Student: What is the target, and where does the binder sit?

Tutor: It is the hydrogenase maturation factor HypA. The site spans its N-terminal helix and C-terminal strand. All structures and binding effects here are computed, not measured.

Student: The target sequence is: MHELGILMEIVKTVEKFAVENQVDKIETLVLQIGEISSVIPEYMKKVYPAAVEDTMLENAELEIEILPANGLCLDCGKEFHATVCGGICPDCGSRNMKLVSGRDFFIKEIVCT

The starting 94-residue minibinder is: GVIIDEKGRLRFILNEKFEPNELNVLVYEVIYYARRAIKLARRGEKVSETIKEIIESYEELVSYMIENGIELSEDAKEDIAEVLEKALEVILNQ

A model of the two together, with the target as the first chain:
């Protein structure tokens, strides 16, 4: 359970970016969190105020977008929502698939005024 | 890239994959709880739960270092030592 430390590292990354780009005020931080990543969005929202206290993001809103865990069937080429389908291609029944999204975490964008 | 949205706000589109550095994450949490203990002690507020958090986070940091055969940078060692020494000073002096 390290969402606090993860957010603190994100804050340092965002602050460095803001200084390099001469940003005065950050209004919103937008994150994309993979559905099957190890990060829990609800807990991240809970600890966000603590992580941004006394930083450039103290008054910035946090927006989180959830990225679906989509799979690609390697036998028939169907792209499907892997978690809903249990890792089984809905078209051909194959378990021969690879994930194409849903594991990763992105700093998507920063909205500034 | 950067765009200007409908409200005239600057939107910096980073789309940067973020891979947390686990050692840094653990260091940041130790420092956070140590600083929180200092704030509580200066207000005369109860620090016992926050001291537990310092100990637990420090133990996790040390366990991670041992499991992976790594050591903190000199800067991280100094930051942790400085904030832990300050926390102890403030707590003991009430």
């Amino acid at each position: 359970m390290h969402e606090l430390g993860i957010l603190m590292e994100i804050v340092k990354t965002v602050e460095k970016f803001a200084v390099e780009n001469q940003v005065d005020k950050i209004e919103t931080l937008v994150l994309q969190i993979g559905e099957i990543s190890s990060v829990i969005p609800e807990y991240m929202k809970k600890v966000y105020p603590a992580a941004v206290e006394d930083t450039m993001l103290e008054n910035a809103e946090l927006e989180i977008e959830i990225l679906p865990a989509n799979g690609l069937c390697l036998d028939c080429g169907k792209e499907f929502h892997a978690t809903v389908c249990g890792g089984i291609c809905p078209d051909c029944g194959s378990r021969n698939m690879k994930l194409v999204s849903g594991r990763d975490f992105f700093i998507k964008e920063i909205v500034c005024t | 890239g950067v765009i200007i949205d409908e409200k005239g706000r600057l939107r910096f589109i980073l789309n940067e994959k973020f891979e947390p550095n686990e050692l840094n994450v653990l260091v940041y949490e130790v420092i956070y709880y140590a600083r929180r203990a200092i704030k509580l002690a200066r207000r005369g507020e109860k620090v016992s739960e926050t001291i537990k958090e310092i100990i637990e986070s420090y133990e996790e940091l040390v366990s991670y270092m041992i499991e992976n055969g790594i050591e903190l940078s000199e800067d991280a060692k100094e930051d942790i030592a400085e904030v832990l020494e300050k926390a102890l000073e403030v707590i003991l002096n009430q």

I'll call target residues "target"; all others are the binder's. L10 pairs with the backbone of target C112, R11 forms a salt bridge with target E109, E22 grazes target H2, and E29 hydrogen-bonds to target H2 and G5. Does L10N/R11H/E22Y/E29Q weaken predicted binding?

Tutor: Yes, it does. N10 keeps the pairing and H11 hydrogen-bonds to target E109, but Q29 holds only target G5. Losing contact with target H2 may matter, though four substitutions share the result.

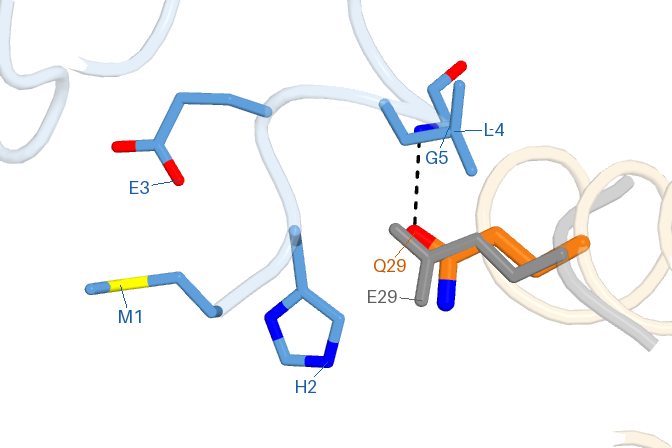
E29Q beside target H2, L4 and G5, with the old side chain gray, the new orange and the target blue. Here and below, any dashes link polar atoms that lie close in one sampled model; the text counts only contacts that most of the models share.

Student: R9 bridges to target E27, E16 pairs with target I107, Y28 rests on target M8, E9 and K12, and E60 hydrogen-bonds to target H2. Is R9F/E16Y/Y28M/E60Q a neutral change?

Tutor: No, it's predicted to be detrimental. Y16 adds packing and M28 keeps the same neighbours, but F9 loses the salt bridge and Q60 the hydrogen bond. Those polar losses may outweigh the packing.

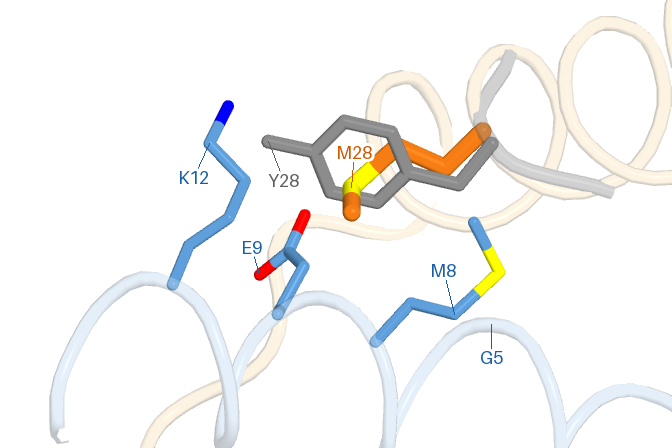
Y28M beside target M8, E9 and K12.

Student: F18 nestles among target E9, I10, F105 and I107, while N21's backbone bonds to target E9. Is the F18L/N21D variant predicted to bind more strongly?

Tutor: No, it appears to bind more weakly. Both positions largely let go of target E9. Leucine probably fills less space, and aspartate may repel that glutamate.

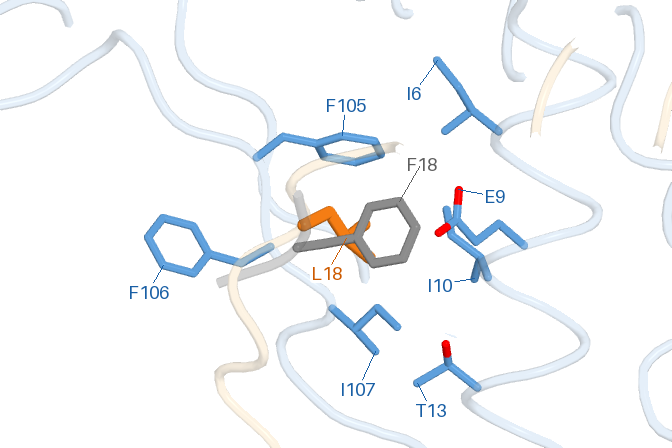
F18L among target E9, I10, F105 and I107.

Student: L10 and N15 pair with the target strand, N24 grazes target E9, and L26 leans on target H2. Is L10K/N15R/N24Q/L26V an improvement over the best design so far?

Tutor: No, it's a predicted step backward. Backbone pairing survives, but Q24 has no stable contact and the shorter V26 scarcely reaches target H2, which may be the cost.

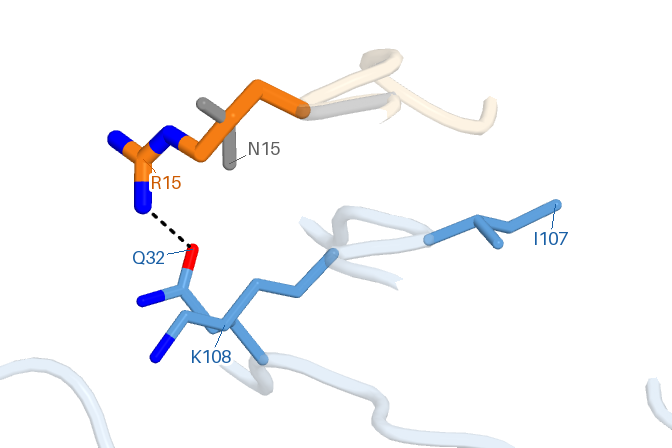
N15R beside target I107 and K108.

Student: R11 bridges to target E109, and E60 bonds to target H2. Would R11H/E60L hurt the binder's grip?

Tutor: Yes, it's expected to weaken binding. H11 trades the salt bridge for a hydrogen bond, and leucine's side chain cannot hydrogen-bond to target H2. Either could be responsible.

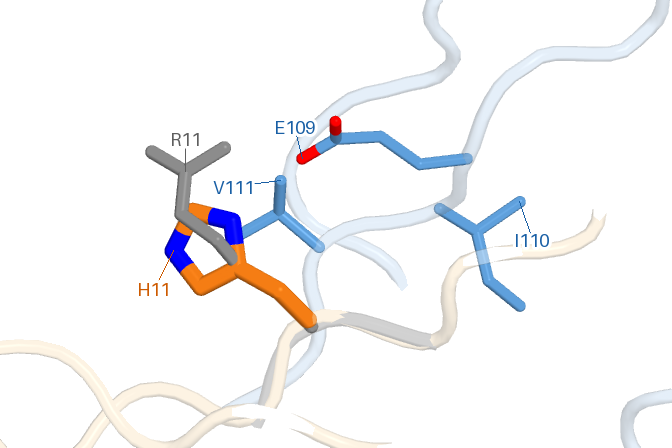
R11H beside target E109 and V111.

Student: E16 meets target I107 through its backbone, and F18's ring lies against target E9. What's the predicted effect of E16S/F18Y on binding?

Tutor: Positive, so both carry forward. S16 preserves the backbone bond, while Y18 contacts target I6 and hydrogen-bonds to target E9. A ring with a hydroxyl plausibly suits this hydrophobic pocket with an acidic rim, though serine may contribute.

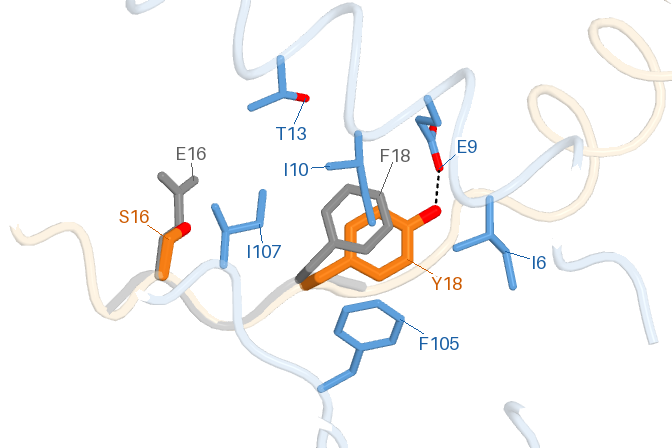
E16S/F18Y near target I6, E9, F105 and I107.

Student: F12 lies against target F17, N21, V23 and C112, and V25 against target H2, G5 and I6. Does F12V/V25L weaken predicted binding?

Tutor: Yes, greatly, and no reliable bound arrangement emerges. Valine may underfill the ring's pocket, or leucine may crowd the target helix.

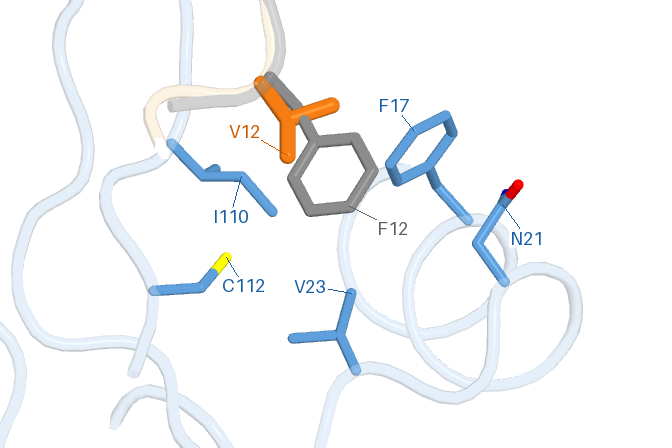
F12V among target F17, N21, V23 and C112.

Student: E22 only brushes target H2, while Y28 covers target M8, E9 and K12. Is E22D/Y28H neutral for binding?

Tutor: No, it's predicted to be highly detrimental, leaving the binder's placement uncertain. I suspect the smaller, more polar histidine covers the helix poorly, but aspartate, a weak helix former, could also hurt.

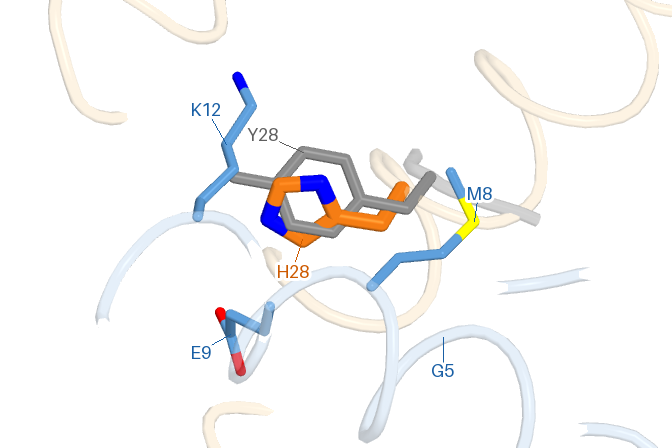
Y28H beside target M8, E9 and K12.

Student: F12 and L14 touch target F17, K17 bridges to target D104, and Y33 touches target L4. Is F12S/L14F/K17F/Y33I predicted to bind more strongly?

Tutor: No, far more weakly, with no trustworthy complex to inspect. Removing F12's ring is again a suspect, alongside losing K17's charge.

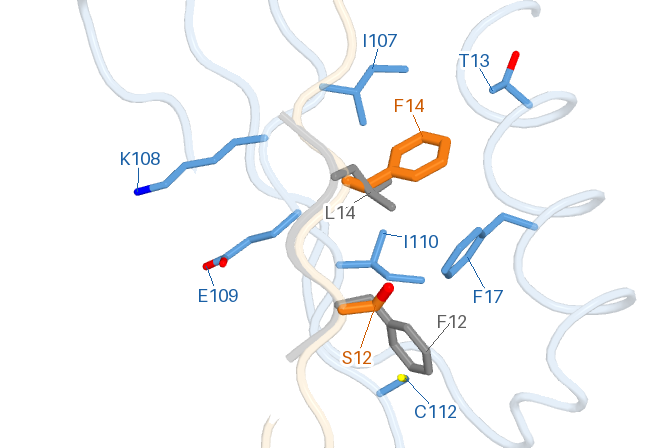
F12S/L14F near target F17, I107, I110 and C112.

Student: R9 bridges to target E27, and Y28 lies along the target helix. Does R9L/Y28H improve on the best design so far?

Tutor: No, it's a large predicted step backward, without a dependable binding geometry. Both variants containing Y28H behave this way, which implicates it without isolating it.

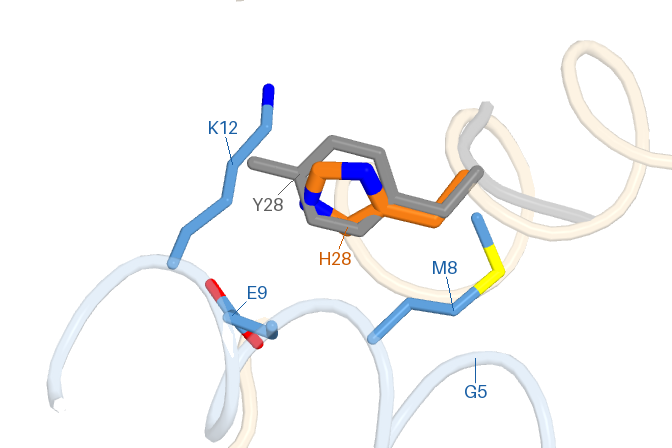
Y28H near target G5, M8, E9 and K12.

Student: L10 pairs with target C112, and R11 contacts target E109 and V111. Would L10I/R11H hurt the binder's grip?

Tutor: No, it's predicted to improve it, and both are kept. I10 retains the pairing and H11 hydrogen-bonds to target E109. Elsewhere, D75 gains a salt bridge to target K16, while N21 and E60 lose hydrogen bonds. Isoleucine's preference for strands may help, and the earlier setbacks involving R11H may reflect its companions.

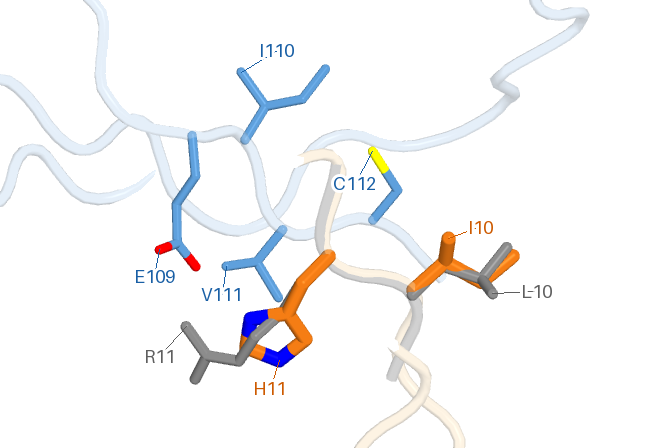
L10I/R11H beside target E109, V111 and C112.

Student: Y28 now touches target M8 and E9, and V83 has no lasting contact. What's the predicted effect of Y28F/V83I?

Tutor: Negative. F28 still covers the helix and I83 stays off the target, but D75 and D79 lose salt bridges while N21 and E60 regain hydrogen bonds. These contacts give no clear explanation.

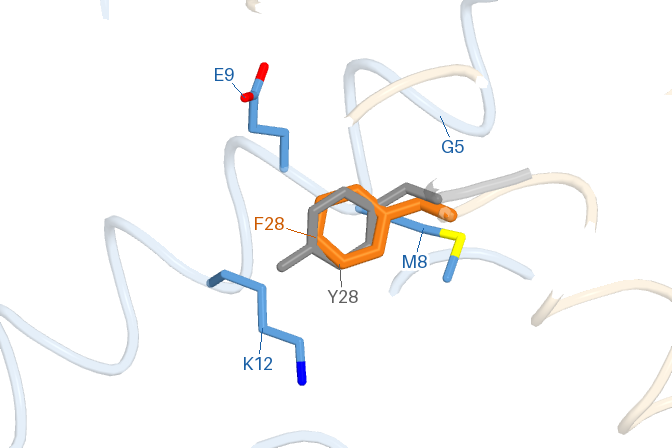
Y28F beside target M8, E9 and K12.

Student: I3, E22, K46 and L92 currently make no stable target contacts. Does I3Y/E22M/K46A/L92A weaken binding?

Tutor: No, it's predicted to strengthen it, and all four carry forward. M22 settles against target H2, Y3 grazes target E109, and the alanines stay clear. N21 and E60 regain hydrogen bonds as D75 and D79 lose salt bridges. Methionine's flexible, nonpolar chain may suit the histidine ring, though its share is unknown.

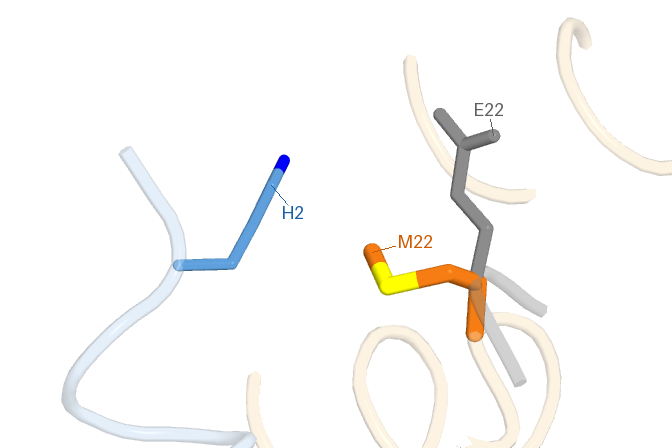
E22M beside target H2.

Student: Y18 hydrogen-bonds to target E9, and Y28 covers target M8, E9 and K12. Is Y18F/Y28L a neutral change?

Tutor: No, it's strongly detrimental in the prediction. Both still pack, but F18 cannot make that side-chain bond, and L26 and E60 lose interactions with target H2. This supports a role for Y18's hydroxyl, although Y28's ring disappears too.

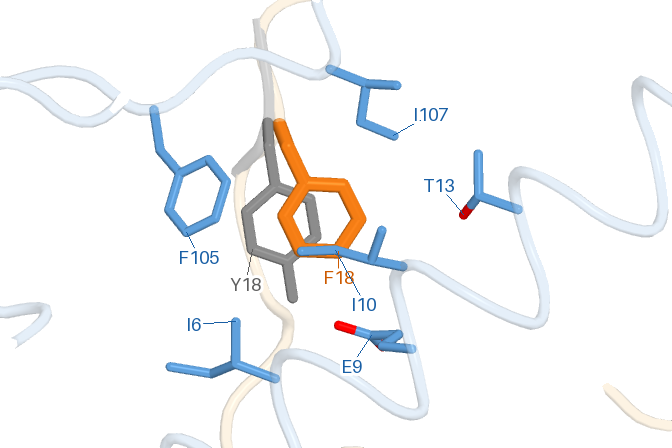
Y18F among target I6, E9, I10 and F105.

Student: M22 and E60 both contact target H2. Is M22Y/E60Q predicted to bind more strongly?

Tutor: No, it appears to bind much more weakly. Y22 merely skims target I6 and S38, and Q60 disengages. The salt bridges from D75 and D79 return, apparently without making up for the losses around target H2.

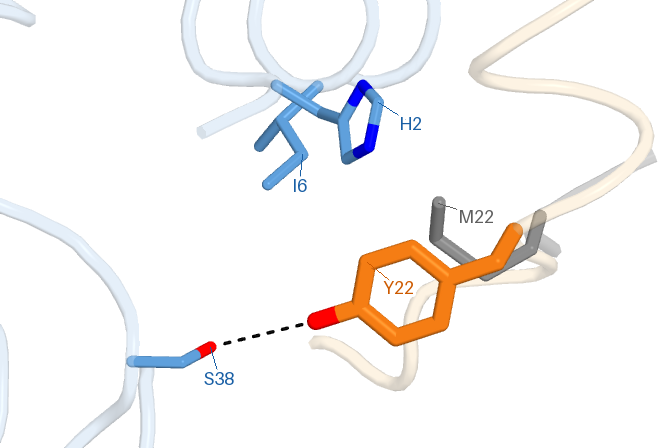
M22Y near target H2, I6 and S38.

Student: R9 reaches target E27, V111 and T113, and V25 sits against target H2, G5, I6 and E9. Is R9K/V25Y an improvement over the best design so far?

Tutor: No, it's a major predicted step backward. K9 keeps the salt bridge but misses target T113, Y25 loses target E9, and L26 and E60 stop packing against target H2. Tyrosine may be too bulky where the helices approach at target G5.

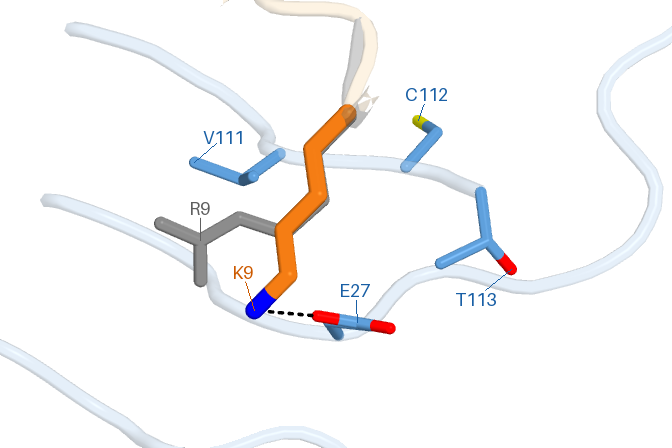
R9K beside target E27, V111 and T113.

Student: I13 touches target E109, L14 target F17, L26 target H2, and Y28 the target helix. Would I13L/L14E/L26F/Y28L hurt the grip?

Tutor: Yes, it would weaken predicted binding. All four keep their partners, although V25 loses target H2, so contacts explain little. Placing a charge against target F17 may be unfavorable.

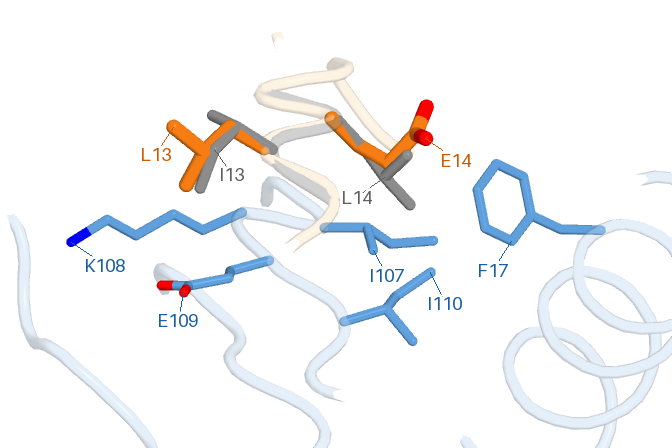
I13L/L14E near target F17, K108 and E109.

Student: S16 pairs with target I107, and Y28 spans target M8, E9 and K12. What's the predicted effect of S16F/Y28R?

Tutor: Negative, and markedly so. F16 adds packing and R28 bridges to target E9, but Y18, N21 and N24 all lose hydrogen bonds to that glutamate. Arginine may compete with them while being repelled by nearby target K12.

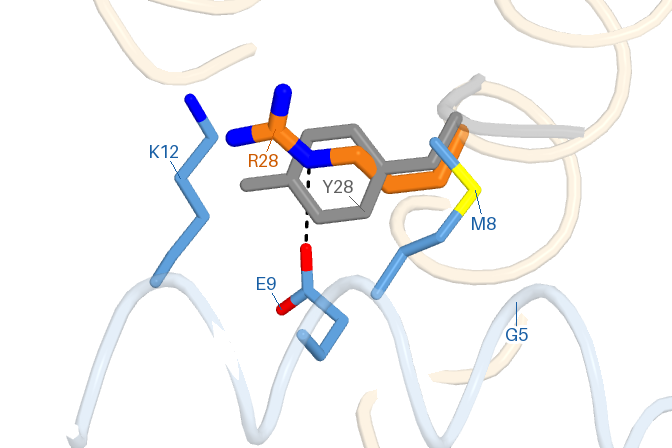
Y28R beside target M8, E9 and K12.

Student: Y18 bonds to target E9, and L26 rests on target H2. Does Y18W/L26V weaken predicted binding?

Tutor: Yes, substantially. W18 occupies the pocket without hydrogen-bonding to target E9, and V26 again hardly reaches target H2. A larger ring seemingly cannot replace those interactions.

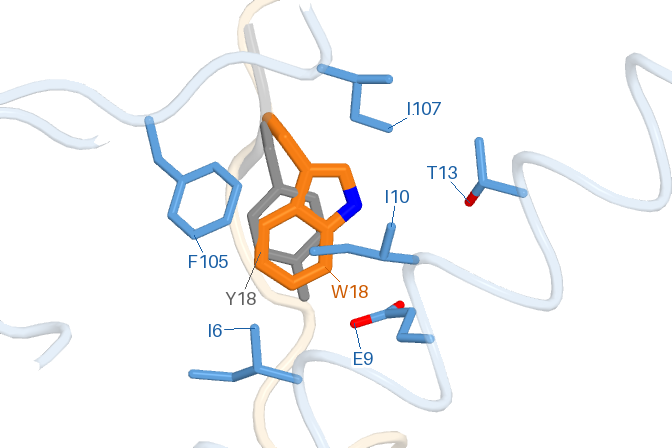
Y18W among target I6, E9, I10, F105 and I107.

Student: Which design is best overall?

Tutor: The one combining E16S/F18Y, L10I/R11H and I3Y/E22M/K46A/L92A. It is predicted to bind far better than the start, with a confidently modelled interface. Its sequence is: GVYIDEKGRIHFILNSKYEPNMLNVLVYEVIYYARRAIKLARRGEAVSETIKEIIESYEELVSYMIENGIELSEDAKEDIAEVLEKALEVIANQ

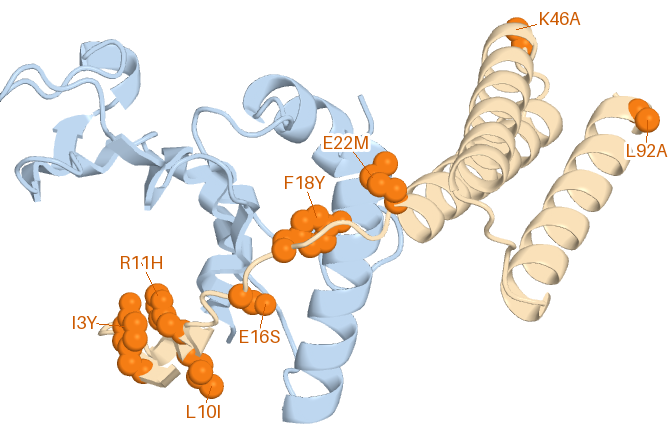
The final complex, with the target pale blue, the binder pale orange and side chains that differ from the start as orange spheres.

Student: What does this target want from a binder?

Tutor: The predictions favor backbone pairing from binder positions 10 to 18 along the target's C-terminal strand. They favor supporting it with arginine at 9 near target E27, isoleucine and histidine at 10 and 11, an aromatic ring at 12, a hydrophobic residue at 14 and a positive charge at 17.

Against the target helix, they favor tyrosine at 18 to pack and hydrogen-bond to target E9, compact valine at 25 and tyrosine at 28. Around target H2, they favor nonpolar M22 and L26 with hydrogen-bonding E29 and E60.

They argue against shrinking 12, enlarging 25, replacing either of those tyrosines, or stripping partners from target H2 and E9. Because the substitutions come in groups, each single-position preference remains an inference.